Tuning a nanobody against excinuclease ABC subunit C

The chemical problem at this site is how to hold a largely hydrophobic surface that also has polar groups to satisfy. A beta strand offers isoleucine, leucine, phenylalanine and valine side chains along with its backbone amides, and a nearby helix mixes nonpolar residues with a glutamate. The target is excinuclease ABC subunit C from the Bacteroidota/Chlorobiota group, possibly just one domain of it, and the binder is a nanobody. All structures and binding outcomes here are computed, not measured.

Target sequence: MNYFTYIIQSESTEKLYIGQTNNIQNRLLQHNSDISLSTKNKGPWKILFVKGFESRTEAILPEKKLKAFKNKQRILRWIELNSP

Starting nanobody: QVQLVESGGGSVQAGGSLRLSCVASGDVGSILTVGWFRQAPGKEREGVAALLIAAGIPYYADSVKGRFTVSLDNAKNTVYLQMNSLKPEDTALYYCAAAGSYTPLWTRPDKYAYWGQGTQVTVSA

Co-folded model of the target and the binder:
Amino acid sequence: MNYFTYIIQSESTEKLYIGQTNNIQNRLLQHNSDISLSTKNKGPWKILFVKGFESRTEAILPEKKLKAFKNKQRILRWIELNSP
Amino acid sequence: QVQLVESGGGSVQAGGSLRLSCVASGDVGSILTVGWFRQAPGKEREGVAALLIAAGIPYYADSVKGRFTVSLDNAKNTVYLQMNSLKPEDTALYYCAAAGSYTPLWTRPDKYAYWGQGTQVTVSA
Repeated sequence: MNYFTYIIQSESTEKLYIGQTNNIQNRLLQHNSDISLSTKNKGPWKILFVKGFESRTEAILPEKKLKAFKNKQRILRWIELNSP
Repeated sequence: QVQLVESGGGSVQAGGSLRLSCVASGDVGSILTVGWFRQAPGKEREGVAALLIAAGIPYYADSVKGRFTVSLDNAKNTVYLQMNSLKPEDTALYYCAAAGSYTPLWTRPDKYAYWGQGTQVTVSA
């Protein structure tokens, strides 16, 4: 699997960030080192969800769906209900 | 399909150490998380450790923190559970399990799609 959809949560603000990447390890480092503009100054971040896919197109679909919820509790519920 | 085979169980005295192995085969590229579970007679299966492989992040139950270590040998498709300072209450059948996703609910058996047959660990006083 070369593409990942992920959800992280700020330990300081409890805000969620939803993303897609082809290098999950490097992307998590960027979030926790305040390089990423969208998550800057809100670290540290903990992982709430990661799933791998064979293509970028497949990884983008759940990213878009989750972002469209625009509701933290709906996203958290979705994480609980999603099985492997 | 993924197949998982545990090994390395056995009998040790309290304070001893064992290293369990979980060898994965089949569609191993689909595995994102490996969990270790244990079940003692008359008890529910409980999660003891997990490894989010892509990020290299381990997770541990409070009862084993500082004593157990999970690790990966990518070349061998093998996840290890190093168990140190073993106690009689660690006696159980140990299972590895695999999933294509990660959530904080890593201790729940229903989050894992593939399971090994288990390896017995017995710790005598």

Numbering runs sequentially along each chain, without an antibody scheme. At the start, the binder's CDR3 lies along the target strand: Ser101 touches target Lys51, Thr103 touches Phe49 and Pro104 touches Leu48, while Tyr102 rests on Ile47 and forms a main-chain hydrogen bond with Val50. Binder Leu32 in CDR1 contacts target Phe4, Val50 and Lys51, and Ala54 in CDR2 also meets Phe4. Each trial is built on the current lead and compared with it.

The first trial, G29L+T103F, makes for a worse predicted binder. Binder Gly29 in CDR1 only grazes target Met1, and Thr103 sits against target Phe49. With both enlarged, the model cannot place the nanobody reliably. Crowding is plausible, but either edit could be responsible.

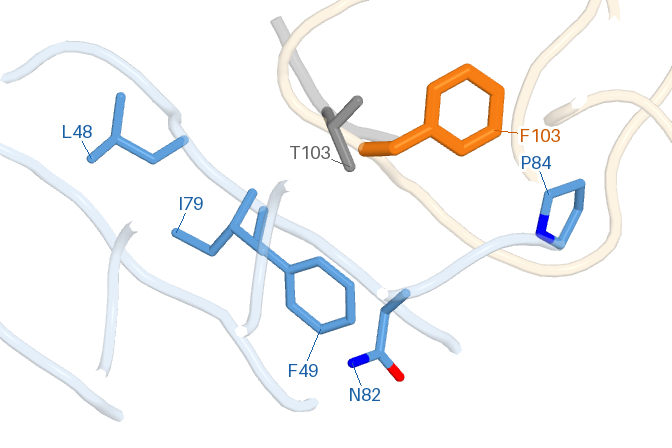
T103F, overlaid on the earlier design's pose near target Leu48, Phe49 and Ile79, with the old side chain gray, the new one orange and target residues blue. Dashes in these pictures mark polar contacts in a single prediction; the description keeps to bonds found in a majority of the models.

The Y102F form is predicted to grip the target about as tightly. Phenylalanine keeps both the contact with target Ile47 and the backbone bond to Val50, so the tyrosine hydroxyl appears dispensable. The starting design remains the current lead.

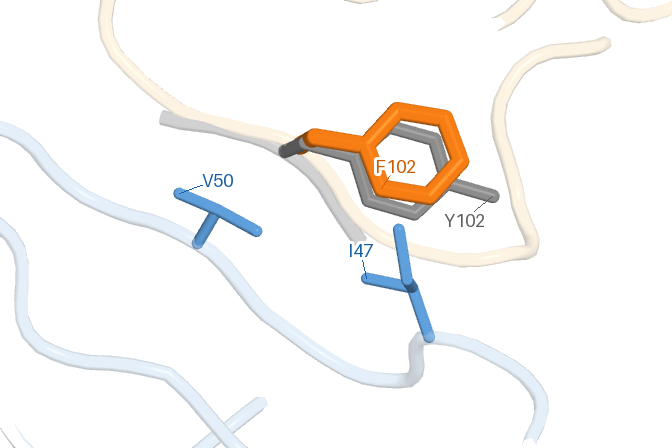
Y102F beside target Ile47 and Val50.

Following L105Y, the nanobody is expected to bind far more tightly. Leu105 in CDR3 has no consistent contact with the target, whereas tyrosine lies against Glu80 on the helix. The longer, flat side chain probably bridges a gap and gives the loop a foothold beyond the strand. This becomes the current lead.

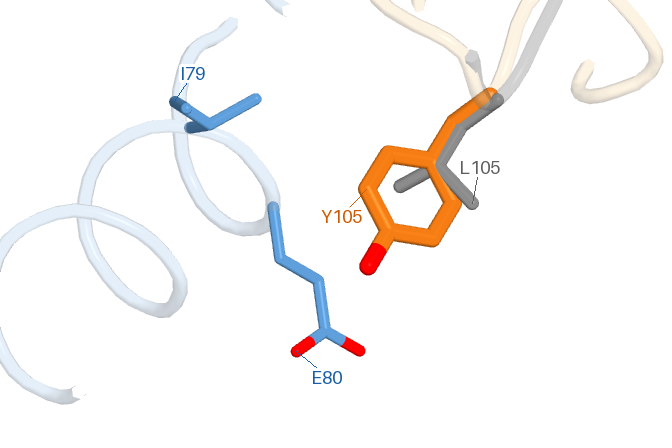
L105Y with target Ile79 and Glu80.

L52F+G100S is expected to weaken the complex. In CDR2, Leu52 contacts target Val50, and phenylalanine adds Ile47. In CDR3, serine at 100 skims target Lys51 and Gly52 much as glycine does. Elsewhere, binder Lys111 gains a hydrogen bond to the target's Ile79 backbone, but binder Ala54 leaves Phe4. The larger ring may displace its own loop, although the serine could also be the cost.

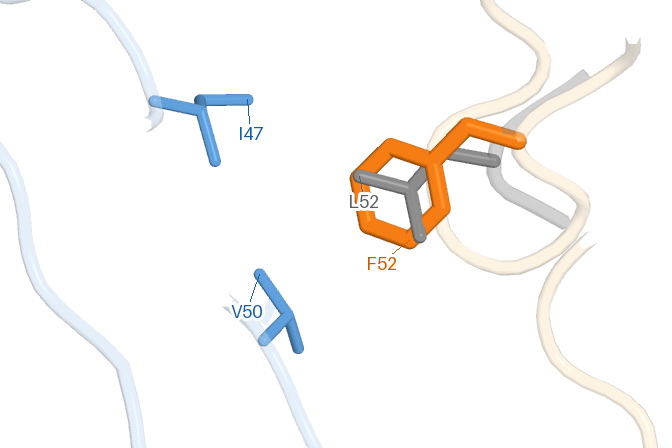
L52F next to target Ile47 and Val50.

Against the target, Y102F+P104V makes for a far better predicted binder. Phe102 keeps the tyrosine's contacts. Val104 still rests on target Leu48, as proline does, and now also forms a backbone hydrogen bond with it. Binder Ser101 picks up target Phe49, while Thr103 loses a contact with Ile79.

Since Y102F alone is neutral on the starting design, P104V is the likely source of the gain. Proline has no amide hydrogen to donate, and valine supplies one while also favoring an extended backbone, which should suit pairing with a strand. Both edits enter the current lead.

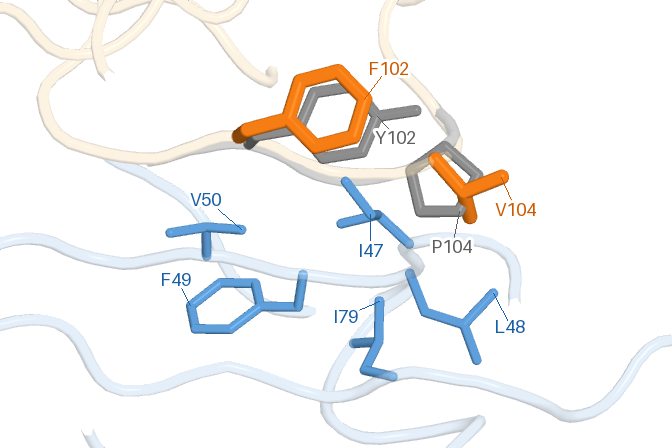
Y102F+P104V along target Ile47, Leu48, Phe49 and Val50.

The L32V+Y112L form grips the target more tightly in the prediction. Neither new side chain adds packing: Val32 only brushes target Phe4, Val50 and Gly52, giving up leucine's firmer contacts, and Leu112 in CDR3 is as marginal to target Pro84 as the tyrosine. The gains lie elsewhere, with binder Gly29 forming a backbone bond to target Met1 and Leu52 settling on Ile47 and Val50. Smaller side chains may let the loops seat more closely, though neither edit can be credited separately. Both are carried forward.

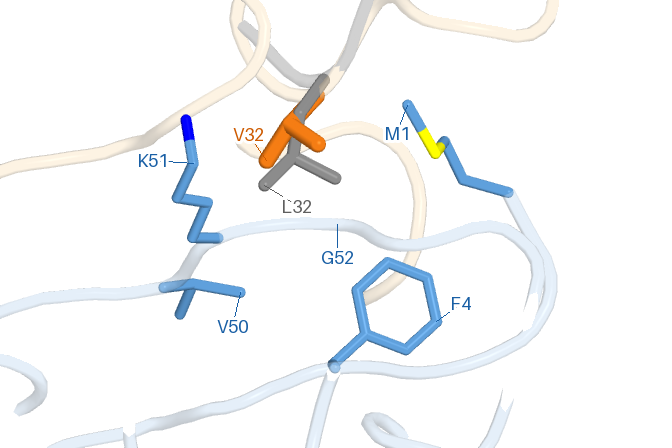
L32V near target Phe4, Val50, Lys51 and Gly52.

Following Y105R, the nanobody is predicted to bind less tightly. In the current lead, Tyr105 covers both target Ile79 and Glu80. Arginine keeps Glu80 and forms a salt bridge with it, but loses Ile79. An exposed charge pair competes with water, and here it seems not to repay the lost ring packing.

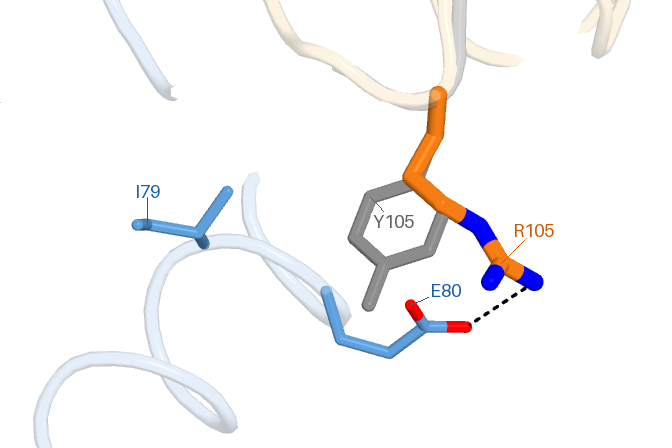
Y105R facing target Ile79 and Glu80.

S101W+Y105I is expected to weaken the complex greatly. Ser101 fits against target Phe49 and Lys51, while tryptophan keeps Lys51 and trades Phe49 for the terminal Ser83 and Pro84. Isoleucine at 105 touches Glu80 but not Ile79. Binder Lys111 gains contact with target Ser83 and loses its hydrogen bond to the Asn82 backbone. The bulky indole may disturb the target's tail, and the loss of Ile79 echoes the arginine result.

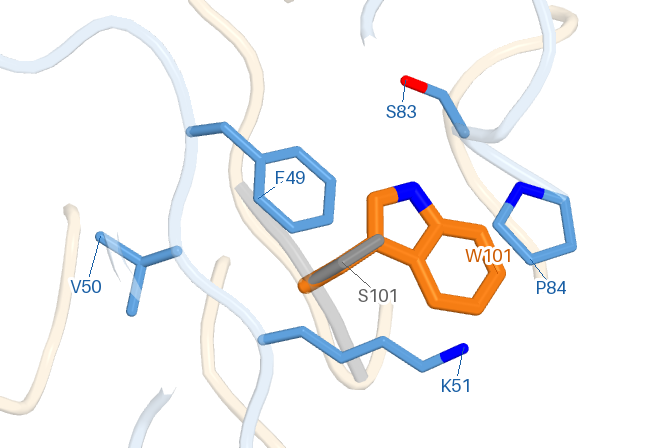
S101W among target Phe49, Lys51, Ser83 and Pro84.

F102M+V104W makes for a much worse binder in the model. These are the positions that pair with target Val50 and Leu48, and changing both leaves no dependable bound arrangement. Flexible methionine may replace the ring poorly, or tryptophan may be too large for valine's place.

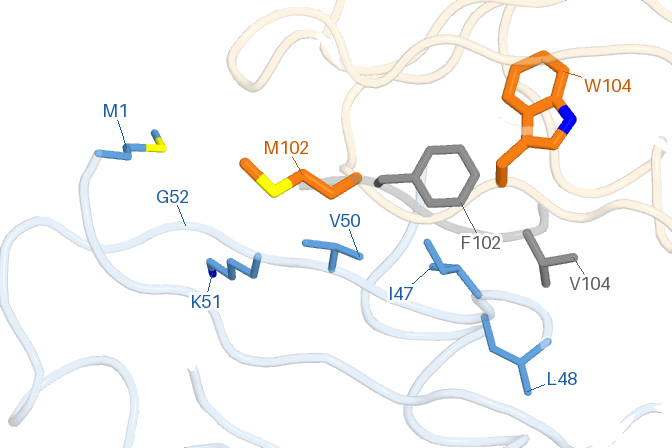
F102M+V104W near target Ile47, Leu48 and Val50.

The Y59F+Y105W form is predicted to grip far less tightly. Binder Tyr59 in CDR2 is only at the fringe of target Ile47, whereas Tyr105 lies on Ile79 and Glu80. The variant cannot be positioned with confidence. A wider ring at 105 is the natural suspect, but both edits remove a hydroxyl, and their effects cannot be separated.

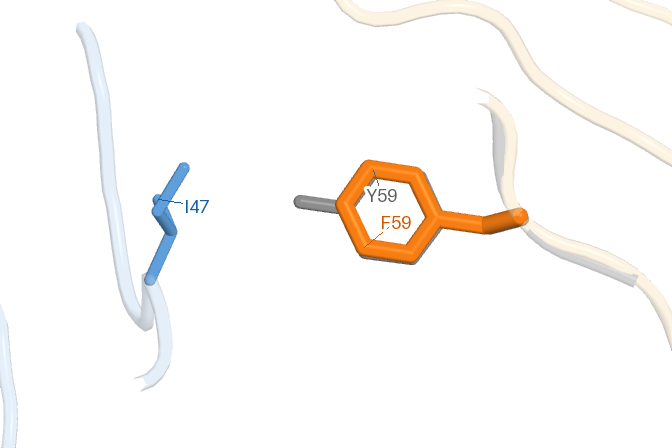
Y59F, overlaid on the earlier design's pose beside target Ile47.

Following G29Q+F102L, predicted binding is far weaker. Gly29 supplies the backbone bond to target Met1, and Phe102 holds Ile47 and Val50. The variant's placement is too uncertain to show what survives. Glutamine may restrict a conformation open to glycine, while leucine lacks the ring's flat face.

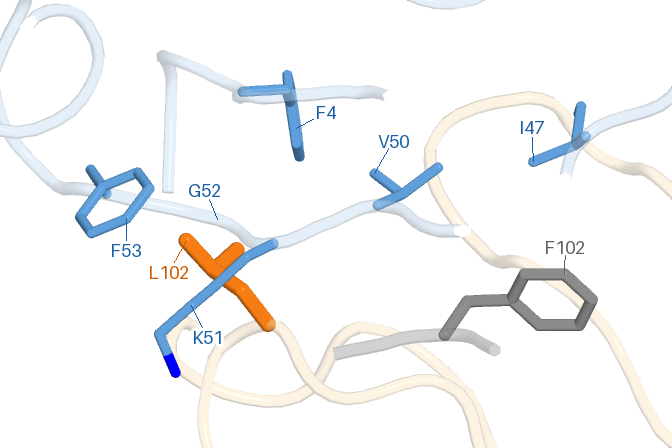
F102L, overlaid on the earlier design's pose near target Phe4, Ile47 and Val50.

A55M+Y59W is expected to weaken the complex severely. Binder Ala55 hydrogen-bonds through its backbone to target Gln25, and Tyr59 skirts Ile47. Enlarging both again leaves no reliable model of the complex, perhaps because CDR2 has little spare room.

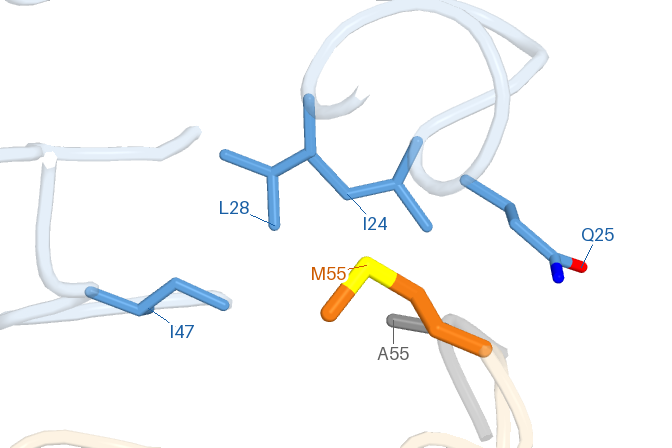
A55M near target Ile24, Gln25 and Leu28.

R108Y+A113V makes for a far worse predicted binder. In CDR3, Arg108 forms a salt bridge with target Glu80 and Ala113 rests on Pro84, and neither replacement keeps a consistent contact. Binder Thr103 gains target Phe49 and Ile79, but Ser101 loses Phe49 and Lys111 loses its bond to Asn82. Removing the charge partner and loosening the hold on the tail could both contribute.

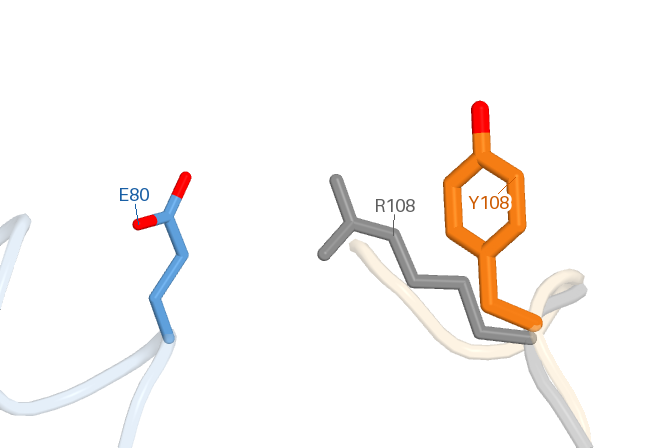
R108Y with target Glu80.

The F102W+V104R form is modelled as gripping less tightly. The backbone bonds to target Val50 and Leu48 both survive. Trp102 covers Leu48 as well as Ile47, and Arg104 still lies against Leu48, but binder Leu52 loses Ile47. The indole may crowd out that leucine, or arginine may suit the nonpolar strand less well than valine.

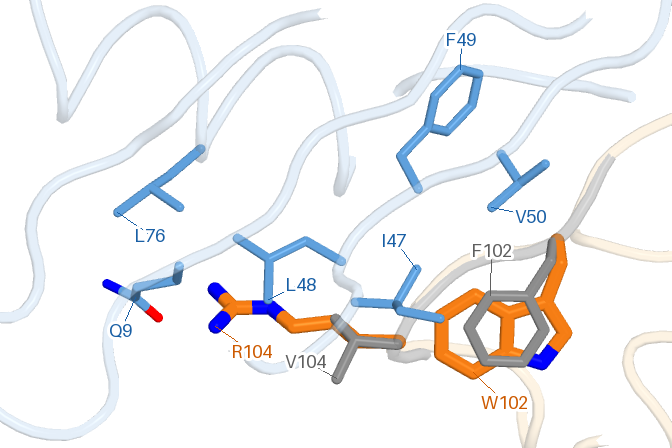
F102W+V104R along target Ile47, Leu48, Phe49 and Val50.

Following G100L+D110Y, the nanobody is expected to bind less tightly. In the current lead, Gly100 makes a backbone bond with target Gly52, whereas leucine only skims Lys51 and Gly52. Tyr110 presses on target Pro84, which aspartate hardly reaches. Binder Ala99 also gains Pro84, and Thr103 gains Ile79 and a hydrogen bond to Ser83. However, Ser101 loses Phe49, and Lys111 loses its bonds to the target backbone at Glu80 and Asn82. The new contacts apparently do not compensate for those given up.

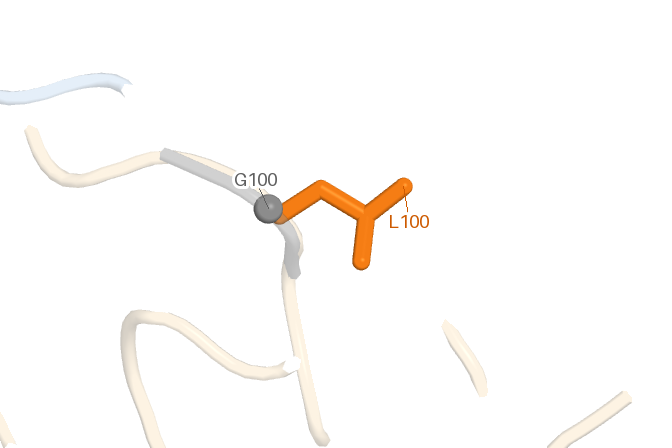
G100L, with no target residue near enough to be drawn.

F102I+T103V is expected to weaken the complex sharply. Phe102 sits on target Ile47 and pairs with Val50, while Thr103 only brushes Leu48, Phe49 and Ile79. The variant has no trustworthy bound position. Valine is close to threonine in shape, which casts suspicion on the lost ring, although the threonine hydroxyl could matter too.

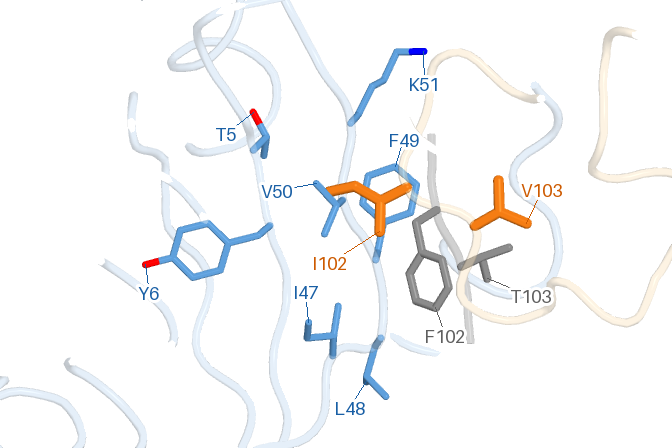
F102I+T103V, overlaid on the earlier design's pose along target Ile47 to Lys51.

The best design overall carries L32V+Y102F+P104V+L105Y+Y112L. It is predicted to bind far better than the starting nanobody, and its interface is modelled with confidence.

Final nanobody: QVQLVESGGGSVQAGGSLRLSCVASGDVGSIVTVGWFRQAPGKEREGVAALLIAAGIPYYADSVKGRFTVSLDNAKNTVYLQMNSLKPEDTALYYCAAAGSFTVYWTRPDKLAYWGQGTQVTVSA

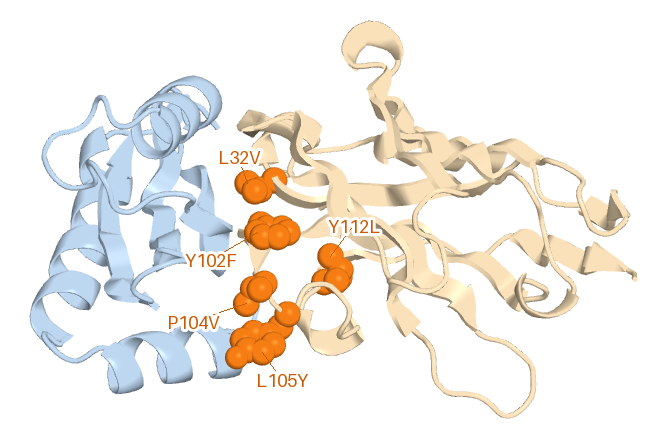
The whole final complex, with the target pale blue, the binder pale orange and side chains that differ from the start as orange spheres.

The predictions favor a CDR3 that pairs with the target strand, using binder Gly100, Phe102 and Val104 against the backbones of Gly52, Val50 and Leu48. Position 102 suits phenylalanine or tyrosine over target Ile47, and 104 suits a compact nonpolar residue with a free amide hydrogen. At the helix, they favor Tyr105 across target Ile79 and Glu80, with Arg108 providing the salt bridge and Lys111 bonding to the backbone at Glu80 and Asn82. Binder Leu52 covers target Ile47 and Val50, supported by small residues: Gly29 at target Met1, Ala54 at Phe4, Ala55 at Gln25, Ser101 at Phe49 and Lys51, and Ala113 at Pro84.

The clearest things to avoid are proline at binder position 104 and leucine or arginine at 105. The predictions also disfavor nonaromatic residues at 102, larger side chains at 29, 55, 100, 101 and 113, and removal of Arg108, though that evidence comes entirely from paired edits.